Editing an antibody Fv against Protein L

The target was Protein L from Rhizobiaceae, possibly a single domain of it: MAQFKNLEHLVQAGAPAFDKDWMPGQKVPNAGIYRCRTCGDEIVVHKAAAIPQIHHEHTVLGPVVWKLLVFAQKHPSRP

The starting binder was this antibody Fv: VH: EVQLVESGGGLVQPGGSLRLSCAASGFTTSNGYFHWVRKAPGKGLEWVARIDLSTGRTRYADSVKGRFTISADTSKNTAYLQMNSLRAEDTAVYYCSRNFLESRKLKNYWGQGTLVTVSS VL: DIQMTQSPSSLSASVGDRVTITCRASQDIYYMLAWYQEKPGKAPKLLIYSADLLQSGVPSRFSGSRSGTDFTLTISSLQPEDFATYYCQQDNSKGSTFGQGTKVEIK

Predicted complex (target, then binder):
Amino acid sequence: MAQFKNLEHLVQAGAPAFDKDWMPGQKVPNAGIYRCRTCGDEIVVHKAAAIPQIHHEHTVLGPVVWKLLVFAQKHPSRP
Amino acid sequence: EVQLVESGGGLVQPGGSLRLSCAASGFTTSNGYFHWVRKAPGKGLEWVARIDLSTGRTRYADSVKGRFTISADTSKNTAYLQMNSLRAEDTAVYYCSRNFLESRKLKNYWGQGTLVTVSS
Amino acid sequence: DIQMTQSPSSLSASVGDRVTITCRASQDIYYMLAWYQEKPGKAPKLLIYSADLLQSGVPSRFSGSRSGTDFTLTISSLQPEDFATYYCQQDNSKGSTFGQGTKVEIK
């Protein structure tokens, strides 16, 4: 599970973006930390980058499917 | 029709060796895993070993580590279990199992099992 | 090794009963768990994979769920063909472990 120190730097959100499933090779609209549904591994994916095809050793008991865990926010005054 | 056929079981003395084979047919996928699973008399299922066909990586139960070796020949769609330094507690029916993903769904196939008896 | 503690070891039930079988993992395995049915003289049959996904060809009366390290197989209305032994299996990057099994018998 992703760790943090200072809770005041995080905000809980209910956006539908957290509920979508992402497959290897799909490009994501939201930069952040993604978690694999089956094994619980976490990866960092940049905005418009594809979910990696390569994953560490993963059993075949379930699919490789990723969900947004932490949505990285860009400061609105910067390009 | 998908079939997995185990062979090579039999009676062997303690300290002996046996080689099991699992011949698979009826599918063309070369990725995923072979597993060996055993069922001793009066006991439940026990996982023994697996091989990842994409990487060749193997894993073993602690009870067999150092004594058993899993391997595969993907050109023959066949897995093997080399069993050395056999003990009485290795007496079981040995199943092979084949797992792979197809269109995000798990395919899981089992053989009929082959009996290994380790007895003086 | 990850230990899978399965309970109960056996149960008696009647046709039509709701049956619940539990496995507890000794550490977090997330969703890397499967449920199998075993009948005498036959190889195991996969029922549920990824903790809660129903295998093709398995009746919808079977379902799986996860709460932390606790996993449940539910048979909503037991049928005559469901009298069997059931096993959970975890399978992760380091290896695999089965639970001890639960025998479901006719009452």

Binder residues carry H: for the heavy chain or L: for the light chain, and target residues have no prefix. Numbering runs sequentially along each chain.

The site centred on two stretches, mostly loop. The light chain covered R35 to G40, while both chains met E57 to L61, where heavy-chain arginines paired with E57 and nonpolar V60 and L61 offered packing surfaces. All structures and binding outcomes here are predictions, with no measured affinities behind them. Each round edited the parent sequence, meaning the best design so far.

Round 1 combined H:R104D with L:Y30G. The arginine had rested against M23, and the tyrosine across R35 and R37 to G40. The pair was predicted to destabilize the complex, and no reliable pose emerged. Losing the ring's broad surface was a plausible cause, though the charge reversal may also have mattered.

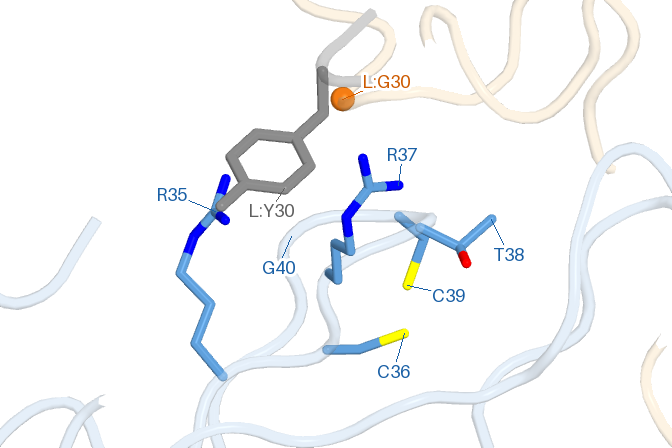
L:Y30G is shown with the old side chain gray, the new residue orange, and target residues R35 to G40 blue. Each close-up shows one of several predicted models, with close polar atoms joined by dashes; the description keeps to bonds found in a majority of the models.

Round 2 made H:L106M and L:L33R, replacing leucines that packed against V60 and grazed L61, respectively. Following these edits, predicted binding was reduced. The methionine moved to L61 and the arginine stayed marginal. Despite new hydrogen bonds nearby, H:N99 lost its packing on V60 and L:Y49 on L61, suggesting a poorer nonpolar fit.

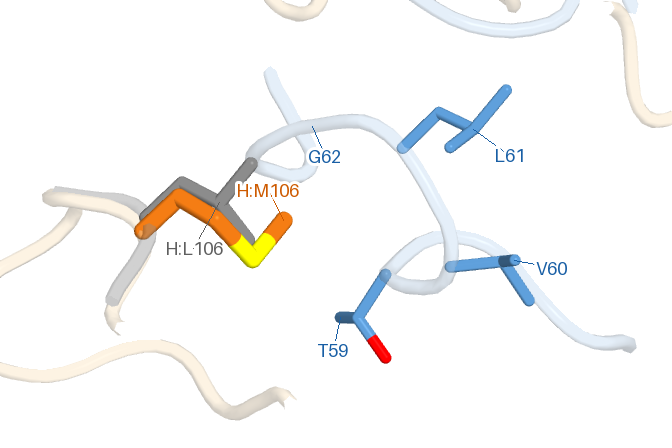
H:L106M is shown beside target residues T59 to G62.

Round 3 introduced H:Y33L, H:R57P, H:L106M and L:M32Y. H:Y33 had touched T59 and V60, H:R57 had paired with E57, H:L106 had met V60, and L:M32 had lain against T38 and C39. The variant's modelled binding underperformed the parent sequence. Its placement was uncertain, so the removed charge was only one suspect among several.

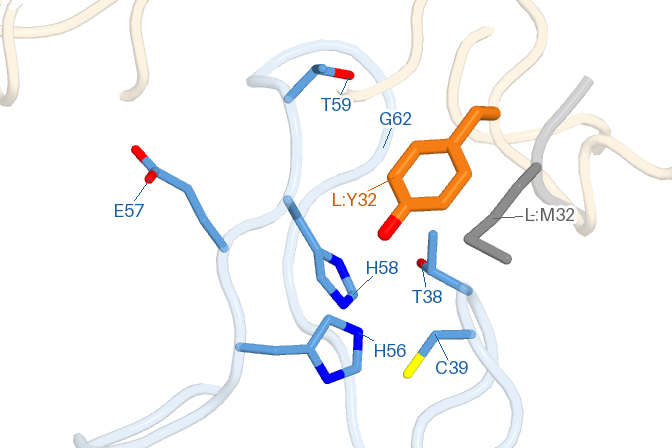
L:M32Y is shown with target residues including T38, C39 and T59.

Round 4 tried L:A34V, L:D91K, L:N92Y and L:S93N. Of the old residues, only L:D91 had substantial contacts, hydrogen-bonding to T59 and packing on T59 and L61. The computed result was a regression, with no dependable binding geometry. Reversing that aspartate's charge was a likely contributor.

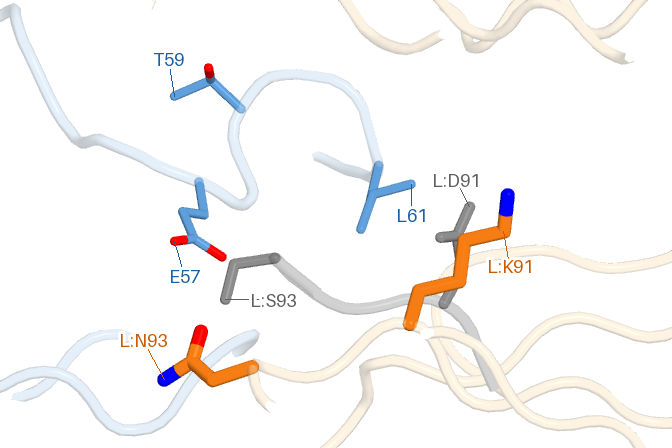
L:D91K and L:S93N are shown near target residues E57, T59 and L61.

Round 5 paired L:Y31F, at a ring touching R37 and T38, with L:Y49D, at a framework ring touching L61. The edits were predicted to weaken the complex, whose arrangement was left unresolved. The first edit removed only a hydroxyl, so suspicion fell on placing a carboxylate beside nonpolar L61.

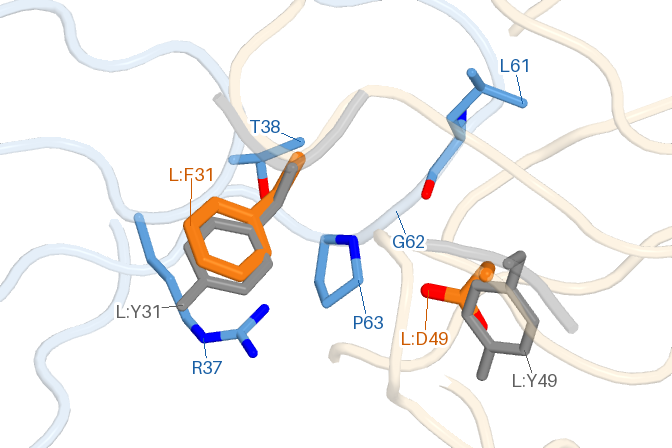
L:Y31F and L:Y49D are shown with target residues R37, T38 and L61 to P63.

Round 6 made H:R57P, H:R104P, L:Y30L and L:L33I. The old residues had met E57, M23, the stretch around T38 and, faintly, L61. Expected binding fell, and the model settled on no clear pose. Prolines restrict the backbone and may have distorted the heavy-chain loops, while leucine lacked tyrosine's flat face.

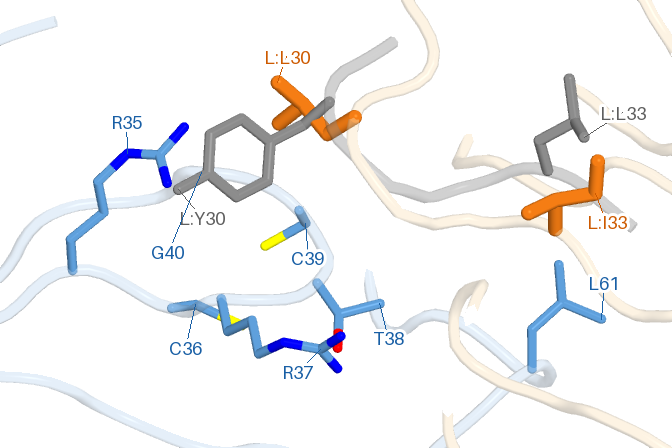
L:Y30L and L:L33I are shown with target residues R35 to G40 and L61.

Round 7 combined H:N99R, at a contact with V60, and L:M32W, at a contact with T38 and C39. In predicted binding, the variant fell far short of the parent sequence. No trustworthy structure explained why, though either larger side chain could have crowded the interface.

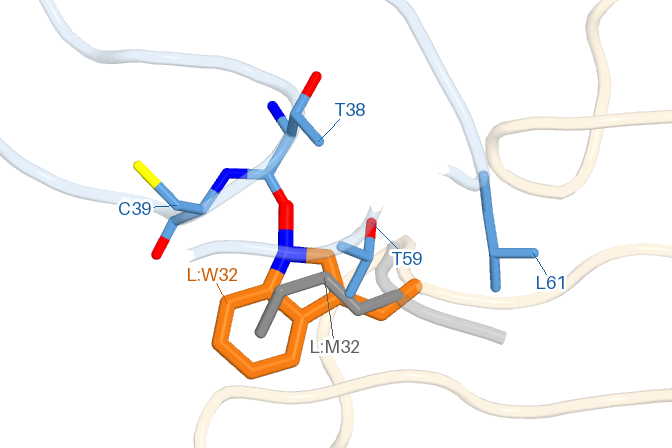
L:M32W is shown among target residues T38, C39, T59 and L61.

Round 8 tried H:F100S and L:Y30F. H:F100 had made no lasting target contact, whereas L:Y30 had covered R35 and R37 to G40. The result was a predicted improvement, and it became the parent sequence. L:F30 kept R35, C39 and G40 but exchanged R37 and T38 for M1. Elsewhere, H:H35 reached V60, L:Q89 reached L61, L:D91 hydrogen-bonded to the V60 backbone, and H:D52 no longer sat near the like-charged E57. The Fv seemed to have settled more comfortably, but neither edit could be credited alone.

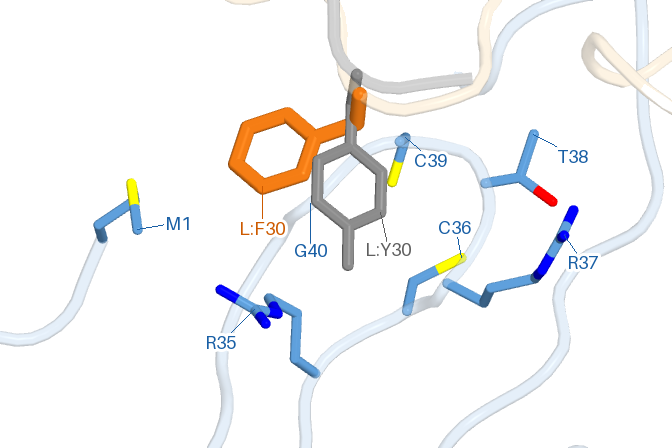
L:Y30F is shown against target residues M1 and R35 to G40.

Round 9 introduced L:M32V, L:A34V, L:S50L and L:D91Y. L:M32 had touched T38, C39 and T59, and L:A34 had touched L61. L:S50 had hydrogen-bonded to R37 and L61, and L:D91 to T59 and V60. The set was predicted to destabilize the complex severely, leaving no credible pose. Bulky replacements for small polar residues may have disrupted those bonds.

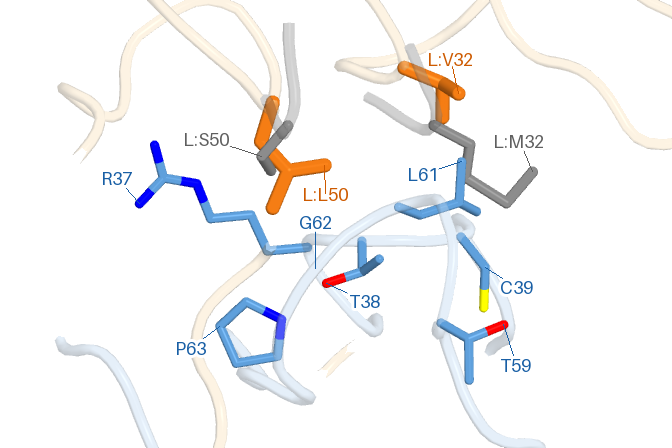
L:S50L and L:M32V are shown with target residues including R37, T38, T59 and L61.

Round 10 paired H:L101F with L:F30G. The leucine had lain on G62 and P63, and the phenylalanine on M1, R35, C39 and G40. Modelled binding was sharply reduced, and the Fv could not be placed reliably. As in round 1, glycine at L:30 accompanied a loss, suggesting that the ring mattered.

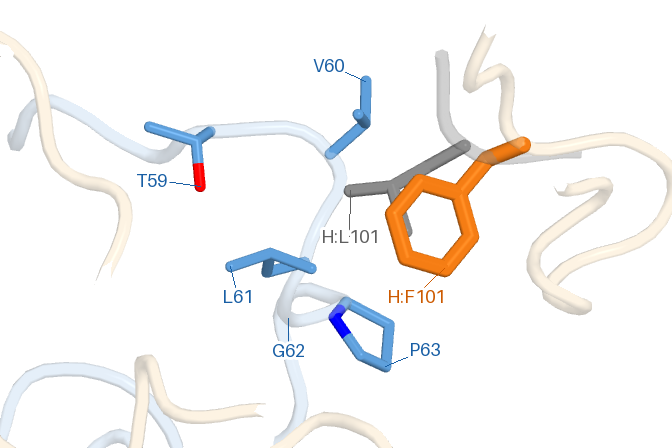
H:L101F is shown beside target residues T59 to P63.

Round 11 made H:N99Y and H:L101Y. The asparagine by then only brushed V60 and L61, while the leucine still met G62 and P63. The variant outperformed the parent sequence in predicted binding and replaced it. Both tyrosines packed on V60, which H:H35 and L:D91 stopped doing. H:Y101 also kept the leucine's contacts and hydrogen-bonded to the backbone of V60 and G62. Tyrosine probably suited this loop because its ring could cover nonpolar surface while its hydroxyl reached exposed backbone.

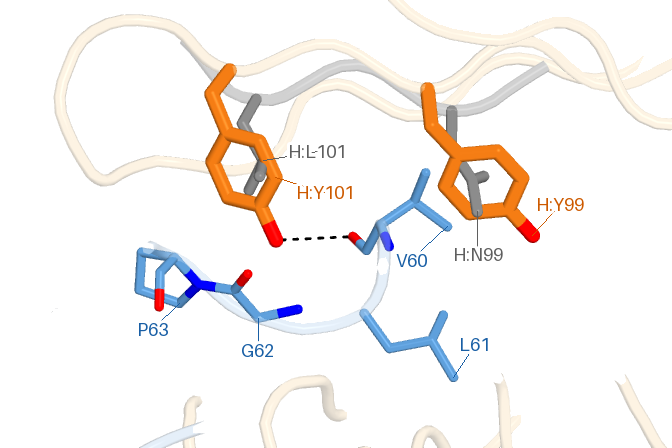
H:L101Y and H:N99Y are shown with target residues V60 to P63.

Round 12 tried L:Y49R and L:Q90L. The tyrosine had covered L61 and P63, and the glutamine had just reached L61. The prediction was a large regression. L:R49 kept L61 but lost P63, and L:L90 made no persistent contact. H:Y101 also lost its hydrogen bond to V60, and H:R104 a salt bridge with D21. As in round 5, a charged residue seemed a poor substitute for this ring.

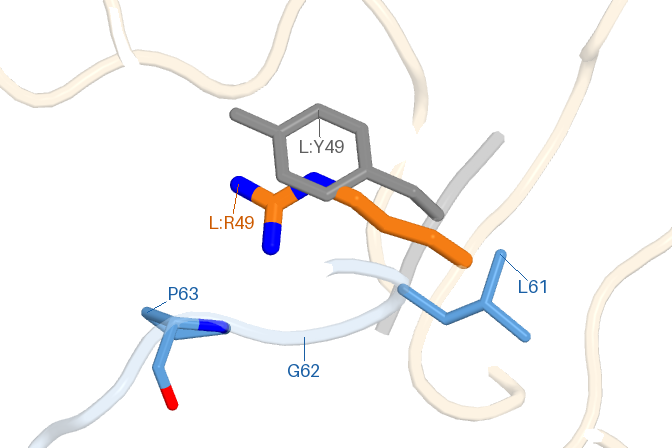
L:Y49R is shown beside target residues L61, G62 and P63.

Round 13 combined H:Y33H, L:D28W, L:Y31F and L:M32K. H:Y33 had touched V60 and bonded to the backbone of target H58, while L:D28 had no regular partner. L:Y31 had met R37 and T38, and L:M32 had met T38, C39 and T59. The set was predicted to stabilize the complex and was carried forward. L:F31 and L:K32 preserved the old contacts, lysine's long chain presumably standing in for methionine's. H:H33 kept only V60, L:W28 stayed unengaged, and some hydrogen bonds elsewhere disappeared, so the contacts did not explain the gain.

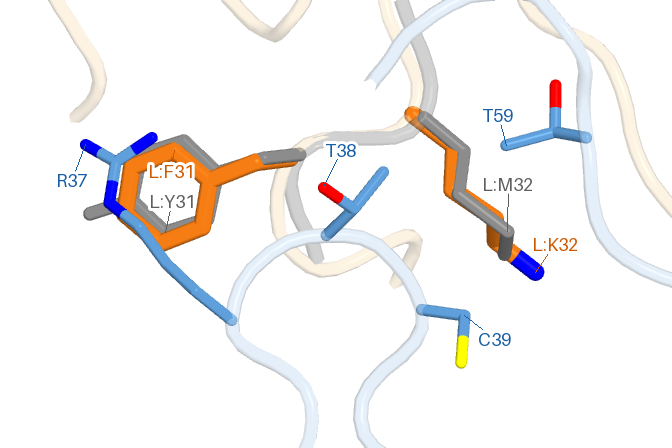
L:M32K and L:Y31F are shown with target residues R37, T38, C39 and T59.

Round 14 made H:Y99L, L:L33Y, L:S50T and L:L53D. In that order, the old residues had packed on V60, grazed L61, bonded to R37 and L61, and packed on P63. Computed binding dropped steeply. H:L99 still met V60, and L:T50 met G62 but lost R37. L:D53 left P63 for a salt bridge with R37, while L:D52 lost its own. The new bridge apparently just displaced an existing one, at the cost of packing.

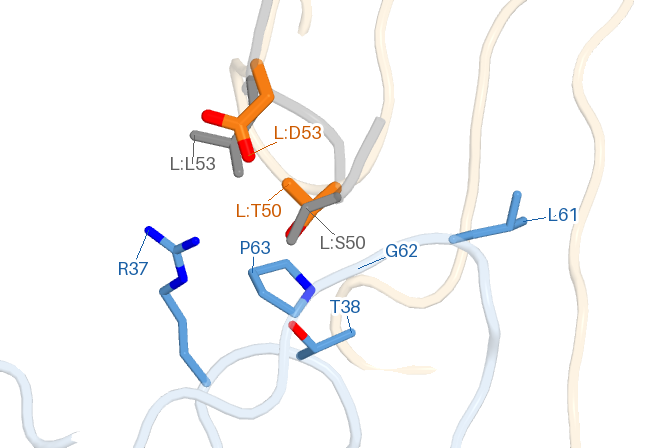
L:S50T and L:L53D are shown near target residues R37, T38 and L61 to P63.

Round 15 introduced H:L106F, L:Q90L, L:D91T and L:S93R. L:D91 had hydrogen-bonded to T59 and packed on T59 and L61, while the others only skimmed the target. The variant's predicted binding trailed the parent sequence by a wide margin. H:F106 gained packing on V60 and L61, and L:R93 paired with E57. However, L:T91 lost T59, and H:Y101 lost its V60 packing and its bonds to the target backbone. Those losses probably outweighed the additions.

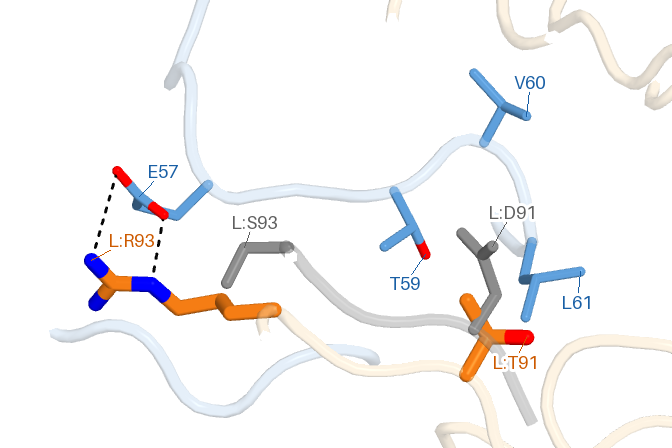
L:D91T and L:S93R are shown with target residues E57 and T59 to L61.

The best design came from round 13 and was predicted to bind far better than the start. It carried H:Y33H, H:N99Y, H:F100S, H:L101Y, L:D28W, L:Y30F, L:Y31F and L:M32K.

Its sequence was: VH: EVQLVESGGGLVQPGGSLRLSCAASGFTTSNGHFHWVRKAPGKGLEWVARIDLSTGRTRYADSVKGRFTISADTSKNTAYLQMNSLRAEDTAVYYCSRYSYESRKLKNYWGQGTLVTVSS VL: DIQMTQSPSSLSASVGDRVTITCRASQWIFFKLAWYQEKPGKAPKLLIYSADLLQSGVPSRFSGSRSGTDFTLTISSLQPEDFATYYCQQDNSKGSTFGQGTKVEIK

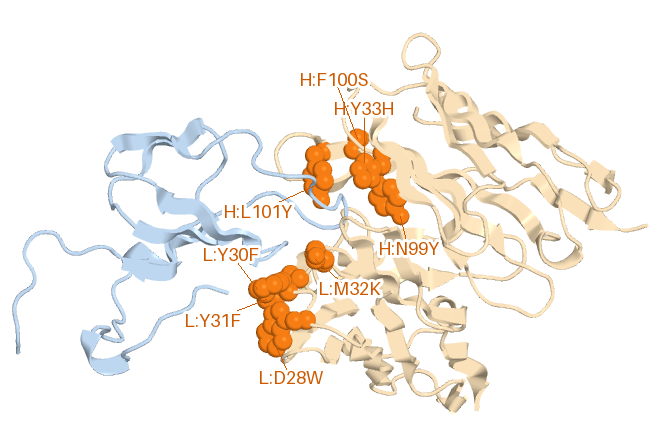
The final complex is shown with the target pale blue, the binder pale orange, and side chains that differ from the start as orange spheres.

Because edits always came in groups, the preferences at single positions remained inferences. Around V60 to P63, the predictions favored tyrosines at H:99, H:101 and L:49, leucine at L:53, and the small hydrogen-bonding residues L:S50 and L:D91. Along R35 to G40, they favored aromatic rings at L:30 and L:31, with no hydroxyl needed, and a long, flexible side chain at L:32. Complementary charges completed the interface, with H:R50, H:R57 and H:R59 facing E57, H:R104 facing D21, and L:D52 facing R37.

The predictions disfavored designs that removed the L:30 ring, charged L:49, put aromatic or branched residues at L:32, or replaced contacting arginines with proline. They also disfavored extra salt bridges bought at the expense of the packing and hydrogen bonds along T59 to P63.